Interviewer: The target is a glycosyltransferase 2-like domain-containing protein from Methyloceanibacter stevinii.

Target sequence: MSTGDYVFYLDSDNRWHENFLHAMITYMNACNLSCAYSALDARDDSDERRFIRGREFDWLLCLEGNYIDLNAFGHRTDAVGAHDYFDEDLKRLVDWDFILSLTAKNRTAYAPFMGVIYYCGDGGERITLTQYQGAELENVQEIIRARHRRLNPTGRSEPSDGCNWQALLDDYLASCE

Starting antibody Fv, numbered sequentially along each chain, with H: and L: marking heavy and light residues and the target's unprefixed: VH: QVQLVQSGAELKKPGSSVKVSCKASGYDFTINRMNWVKQAPGQGLEWIGRINPQYDVTHYNQDFKDKATLTVDKSTNTAYMELSSLRSEDTAVYYCARSFLESLADWGQGTLVTVSS VL: DIQMTQSPSTLSASVGDRVTITCKASENIDDDLSWYQQKPGKAPKLLIYGASNLHTGVPSRFSGSGSGTDFTLTISSLQPDDFATYYCGQSKSNVRTFGQGTKVEVK

Modelled complex:
Amino acid sequence: MSTGDYVFYLDSDNRWHENFLHAMITYMNACNLSCAYSALDARDDSDERRFIRGREFDWLLCLEGNYIDLNAFGHRTDAVGAHDYFDEDLKRLVDWDFILSLTAKNRTAYAPFMGVIYYCGDGGERITLTQYQGAELENVQEIIRARHRRLNPTGRSEPSDGCNWQALLDDYLASCE
Amino acid sequence: QVQLVQSGAELKKPGSSVKVSCKASGYDFTINRMNWVKQAPGQGLEWIGRINPQYDVTHYNQDFKDKATLTVDKSTNTAYMELSSLRSEDTAVYYCARSFLESLADWGQGTLVTVSS
Amino acid sequence: DIQMTQSPSTLSASVGDRVTITCKASENIDDDLSWYQQKPGKAPKLLIYGASNLHTGVPSRFSGSGSGTDFTLTISSLQPDDFATYYCGQSKSNVRTFGQGTKVEVK
Repeated sequence: MSTGDYVFYLDSDNRWHENFLHAMITYMNACNLSCAYSALDARDDSDERRFIRGREFDWLLCLEGNYIDLNAFGHRTDAVGAHDYFDEDLKRLVDWDFILSLTAKNRTAYAPFMGVIYYCGDGGERITLTQYQGAELENVQEIIRARHRRLNPTGRSEPSDGCNWQALLDDYLASCE
Repeated sequence: QVQLVQSGAELKKPGSSVKVSCKASGYDFTINRMNWVKQAPGQGLEWIGRINPQYDVTHYNQDFKDKATLTVDKSTNTAYMELSSLRSEDTAVYYCARSFLESLADWGQGTLVTVSS
Repeated sequence: DIQMTQSPSTLSASVGDRVTITCKASENIDDDLSWYQQKPGKAPKLLIYGASNLHTGVPSRFSGSGSGTDFTLTISSLQPDDFATYYCGQSKSNVRTFGQGTKVEVK
């Protein structure tokens, strides 16, 4: 998962599209990004698309609810500070907590390409929620929201304006000989 | 752009029930919690409750826990509020409102429910 | 439940006036306080979140301040569009509550 200067994550039952790492690293270098994430294609056991997850980075929106999947997320090795870690005491939603911590203080942008196929079905993290499991997950959400509101009370993250996947692609196309 | 479009006005008899819908667009419906707010004629705002569409968890104002039932249909991005055992004091405009960082950032246009003998 | 008390209930003002509305919570709510504006026949609009942060598109003549139990909404120079009813609302508790409202009307 590590490439020396970059760290990427993949669960055993999901997969990256063929050029995911190259595209992400190229994007992060070109835009001087410390963190980036791609779109995710969530599919069922019949390989039918259930939903797409991906939108422009907005730390406050992400604090409301996670839309960045760790399988689609990458960061520079030096983006991790002393207080950025996977807090296993949470038991659930640990990835979201880590992503919020890291992206609050690092230049982060969305790469609008389909980087990940996530299967919701037969061997993955399929969860049939009971009433009790839903309430427990919401309690962890509230803990995470309260934590990060206190750690980043302004809700500001490092600006990434001028860093745009579409603009890079458009410049490339405009320069074709 | 976030939009919340509510169902039309309702005229109901005492003792009946009503189900008000709130169709959401312009955001991922599962991320934000949906709130419902009552405003009786000439009165202020009264929070009824909220539902977390991701986990199907509800929180109610104690005054409404035997009156209102909040549900969602994730396949249609629609939140519902059902009011039971309607009485004249239930006559009000009812709003749905999307949470953003614990604030009510986006509001539906409101649904007038009139309960009259 | 956390009670929210606004004052004044009604305020008469002229265009150009500095308007101040206060909101008091029955217990500490940190900065978990929002301000809303409502015009007759319309849904409320969010003005201020987290006690002092302007919501997107809200004119800079609006400002919020306070923490703990005492909060203030200020309109630095009242405009014709600002005649409306204003509500504070707390989000510290899972059970949200609003102040009773402050109507700002033409003097």

Designer: Every structure and binding outcome here is computed, not measured.

Interviewer: H:Q54 hydrogen-bonds to Q141, and H:Y55 lies against G134, L137, E138 and Q141. Might the H:Q54N, H:Y55F mutant bind more poorly?

Designer: Yes, poorer binding is expected. The phenylalanine adds L129, but the shorter asparagine hardly reaches Q141. That lost bond may be the cost, though the swaps aren't separated.

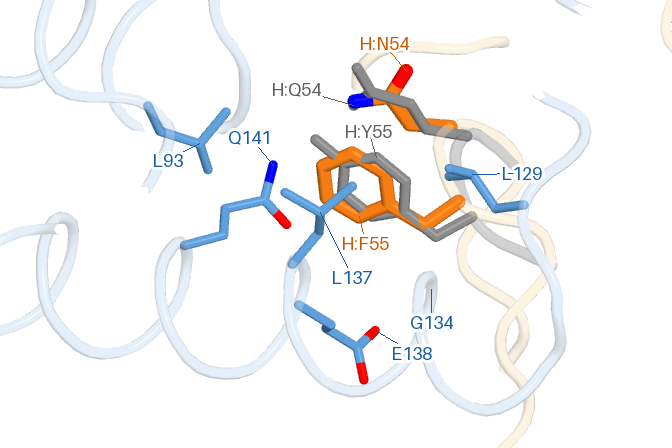
H:Q54N and H:Y55F near L129, L137, E138 and Q141, with old side chains gray, new ones orange and target residues blue. Each close-up shows one of several predicted models, with close polar atoms joined by dashes; the text counts only contacts that most of the models share.

Interviewer: H:R33 pairs with E64 and E142, H:L101 touches L60 and L63 and bonds to E64 through its backbone, and H:E102 sits near E142. Is H:R33L, H:L101G, H:E102T an improvement or a regression?

Designer: A large predicted regression, with no reliable docking. Removing salt bridges and a hydrophobic contact together probably strips away too much.

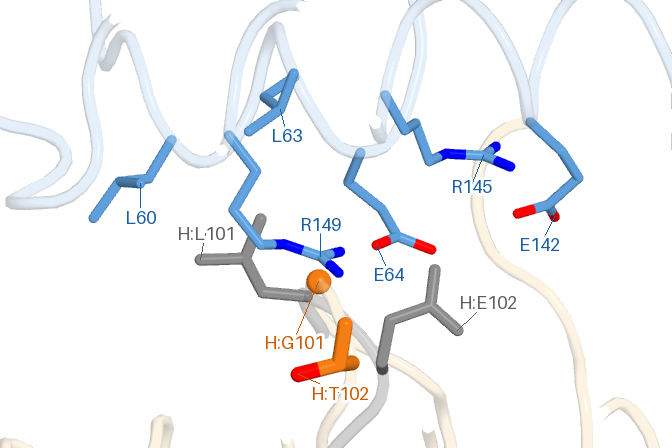
H:L101G and H:E102T, overlaid on the earlier design's pose, near L60, L63, E64 and E142.

Interviewer: H:Y27 grazes R55, while H:I31 rests on E64, G65 and Y67. Does H:Y27R with H:I31D undermine the template, our best design so far?

Designer: No, it is predicted to keep pace, and the template stays. The arginine finds no lasting partner. The aspartate pairs with R53, perhaps offsetting lost contacts, including H:R33's bridge to E142.

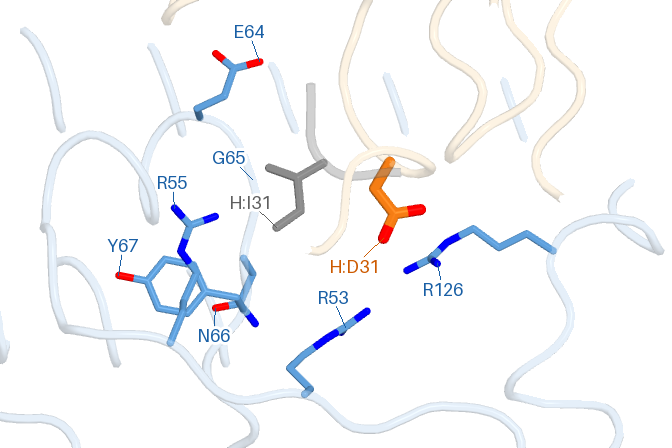
H:I31D near R53, E64, G65 and Y67.

Interviewer: H:V57 touches G134 and E138, and H:H59 hydrogen-bonds to E138. Might H:V57K with H:H59N weaken binding?

Designer: Yes, weaker binding is expected. The asparagine keeps the bond, but the lysine lies against A135 and E138 without forming a salt bridge, and H:R50 loses E142. Adding positive charge near a glutamate seems insufficient.

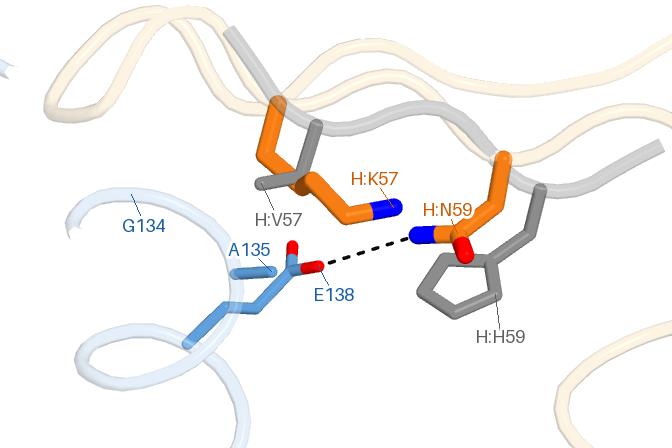
H:V57K and H:H59N beside G134, A135 and E138.

Interviewer: H:R50 pairs with E142, H:S99 brushes E64, and L:D32 pairs with R149. Is H:R50I, H:S99Y, L:D32E a step forward or back?

Designer: Far back, in the prediction, and its placement is uncertain. A lost charge pair or crowding by tyrosine could be responsible.

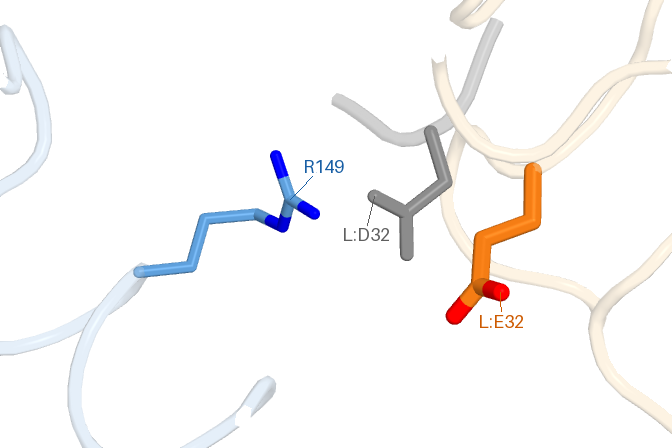
L:D32E beside R149.

Interviewer: H:Y55 covers the helix from G134 to Q141, and framework residue L:Y49 skims L60. Does H:Y55V with L:Y49D undercut the template?

Designer: No, predicted binding holds level, so the template stands. Valine retains G134, L137 and E138, while the aspartate makes no stable contact. A smaller hydrophobic group apparently serves on this helix.

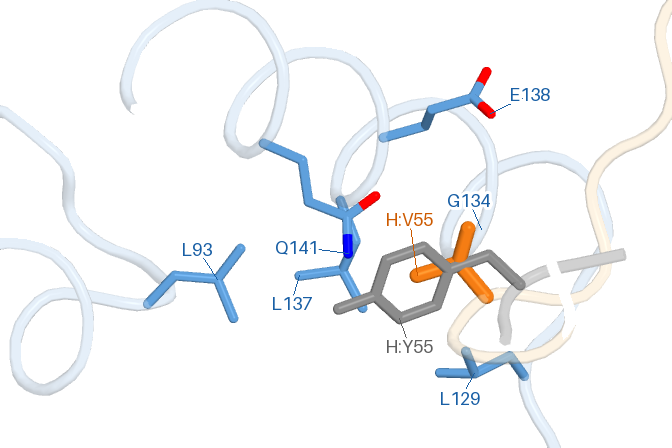
H:Y55V near G134, L137, E138 and Q141.

Interviewer: H:F100 rests on L60 and L61. Might H:F100A bind less well?

Designer: Yes, poorer binding is expected, with no dependable pose. Alanine is probably too small to cover those leucines.

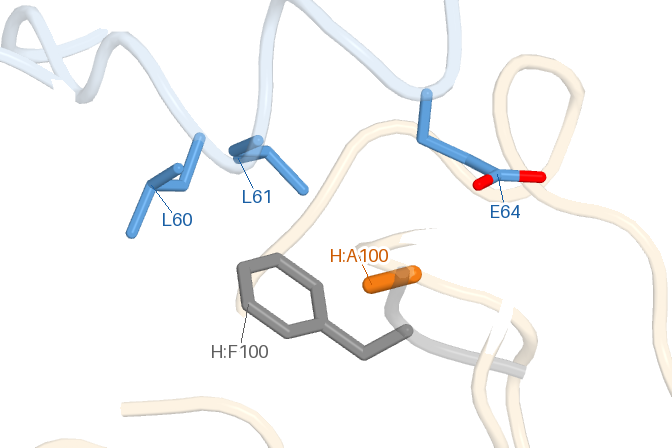
H:F100A near L60, L61 and E64.

Interviewer: Back at H:V57, against G134 and E138, is H:V57Y an improvement or a regression?

Designer: A predicted improvement, and it becomes the template. The ring adds A135, while H:R50 gains a bridge to E138 and H:R33 a backbone bond to E64, although H:Q54 loses its bond to Q141. Broader helix coverage may help in this setting.

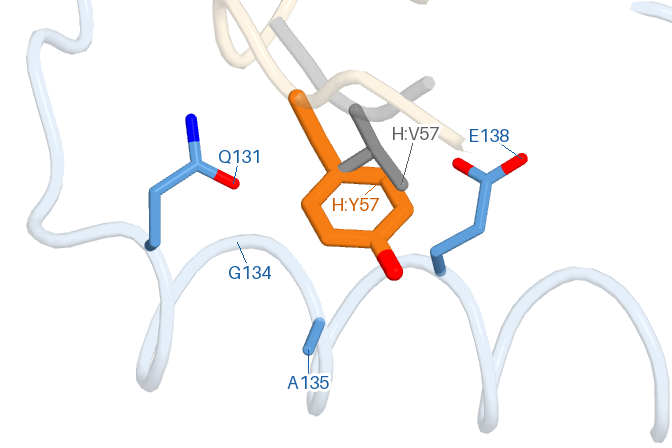
H:V57Y near Q131, G134, A135 and E138.

Interviewer: H:N32 sits against E64. Does H:N32F undermine this template?

Designer: Yes, severely, according to the prediction, which finds no convincing pose. The ring may not fit among its present neighbours.

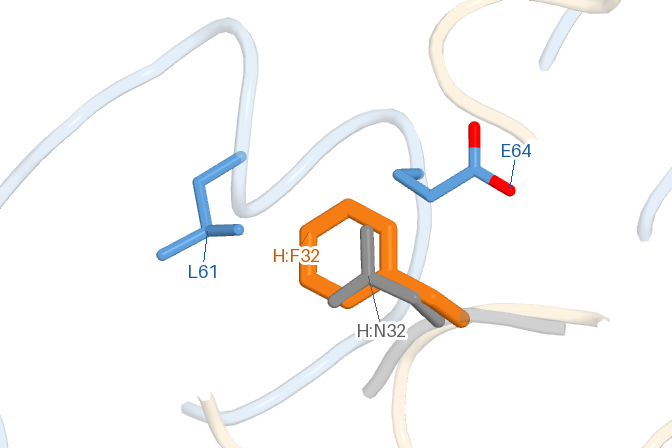
H:N32F beside L61 and E64.

Interviewer: H:I31 now touches L61, G65 and Y67. Might H:I31L bind more poorly?

Designer: Yes, much poorer binding is expected. Leucine keeps only Y67, H:N32 loses E64, and H:R33 loses its backbone bond there. Different branching may unsettle the loop in this template.

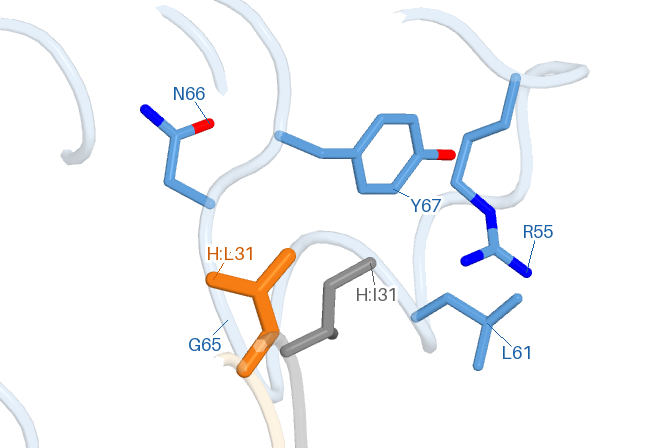
H:I31L near L61, G65 and Y67.

Interviewer: H:L101 contacts L60, L63 and E64, with a backbone bond to E64. Is H:L101Y a gain or a loss?

Designer: A large predicted loss. Tyrosine keeps both leucines and reaches R149 and the P153 backbone, but gives up E64, while H:F100 loses L61. The larger ring probably displaces the loop.

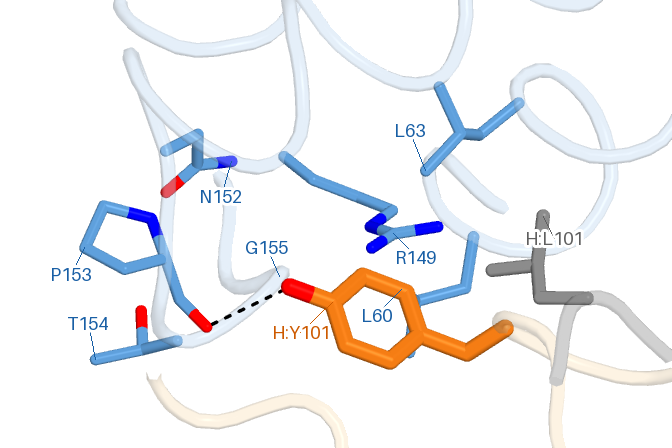
H:L101Y near L60, L63, R149 and P153.

Interviewer: H:R33 bridges E64 and E142, despite lying against the like-charged R145. Does H:R33E undermine that arrangement?

Designer: Yes, predicted binding falls sharply, with no trustworthy pose. Repulsion from two glutamates likely outweighs any attraction to R145.

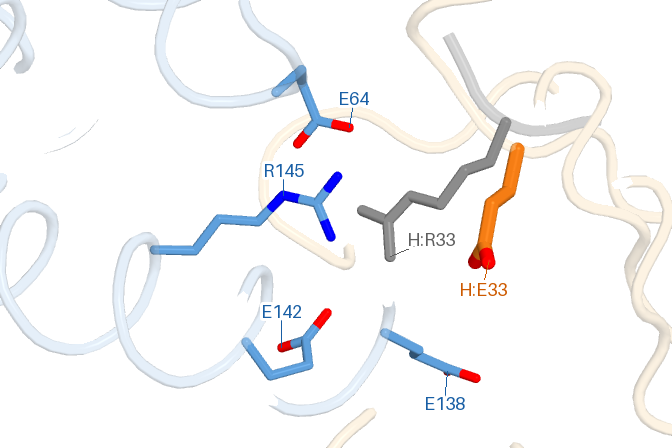
H:R33E among E64, E138, E142 and R145.

Interviewer: H:R50 now pairs with E138, and H:S99 just reaches E64. Might H:R50K with H:S99I weaken binding?

Designer: Yes, far weaker binding is expected, even though lysine bridges both E138 and E142. Isoleucine still only grazes E64, H:L101 loses packing against L63 and E64, and H:E102 approaches E64's like charge. Bulk at H:99 may distort the loop, but neither swap is isolated.

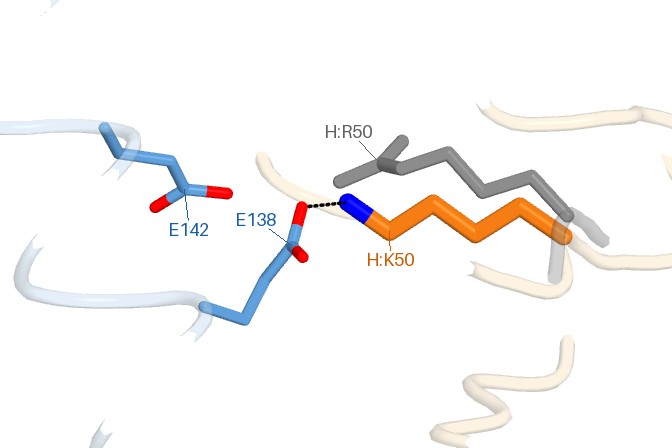
H:R50K beside E138 and E142.

Interviewer: H:I31 touches L61, G65 and Y67, H:N32 touches E64, and H:Y55 now touches L137 and Q141. Is combining H:I31L, H:N32F and H:Y55F an improvement or a regression?

Designer: A predicted improvement, and all three enter the template. H:L31 meets R53 and Y67, H:F32 covers L61, E64 and G65, and H:F55 spans L93, L129 and the helix from G134 to Q141. H:Q54 also regains its bond to Q141. The first two swaps each fare much worse alone, so they may accommodate each other or depend on H:F55.

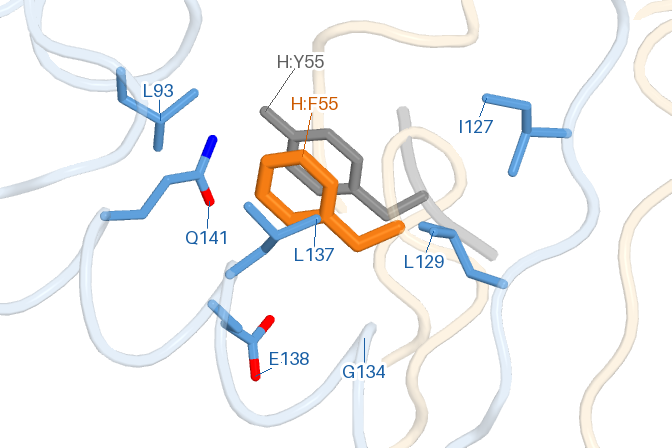
H:Y55F near L93, L129, L137 and Q141.

Interviewer: H:Y57 lies on Q131, G134, A135 and E138, while L:S93 has no stable contact. Does H:Y57V with L:S93D undermine the template?

Designer: No, it is predicted to build on it, and both swaps are kept. Valine touches just G134 and E138, the aspartate has no lasting partner, and H:D28 gains contact with R53. These contacts don't readily explain the gain, but tyrosine's earlier advantage may depend on context.

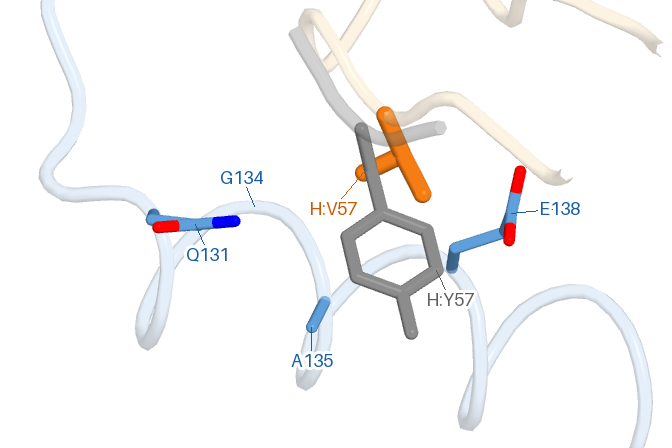
H:Y57V near Q131, G134, A135 and E138.

Interviewer: Which design comes out best?

Designer: That last mutant, carrying H:I31L, H:N32F, H:Y55F and L:S93D. It is predicted to bind far better than the start, with a confidently modelled interface.

Final sequence: VH: QVQLVQSGAELKKPGSSVKVSCKASGYDFTLFRMNWVKQAPGQGLEWIGRINPQFDVTHYNQDFKDKATLTVDKSTNTAYMELSSLRSEDTAVYYCARSFLESLADWGQGTLVTVSS VL: DIQMTQSPSTLSASVGDRVTITCKASENIDDDLSWYQQKPGKAPKLLIYGASNLHTGVPSRFSGSGSGTDFTLTISSLQPDDFATYYCGQSKDNVRTFGQGTKVEVK

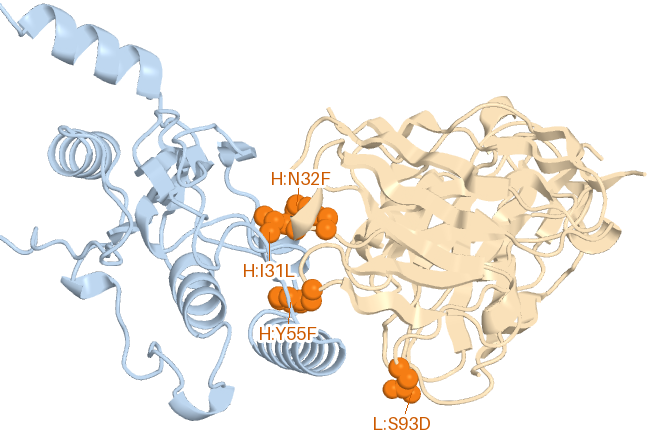
The final complex, with the target pale blue, the binder pale orange and side chains that differ from the start as orange spheres.

Interviewer: What does this target want from a binder?

Designer: The predictions favor a mostly heavy-chain interface, with arginine at H:33 between E64 and E142. The target's leucine patch suits a large hydrophobic group at H:100, against L60, and leucine at H:101, whose backbone bonds to E64. H:E102 pairs with R149 in the final model.

Along the helix, they favor hydrogen-bonding side chains at H:52, H:54 and H:59 for E138 and Q141, with hydrophobic packing from H:55 and H:57. H:L31 and H:F32 are favored as a set with H:F55.

They argue against introducing H:L31 or H:F32 alone, reversing H:33's charge, shrinking H:100 to alanine or enlarging H:101 to tyrosine. Replacing H:R50 while enlarging H:S99 also fares poorly, even when a new salt bridge forms.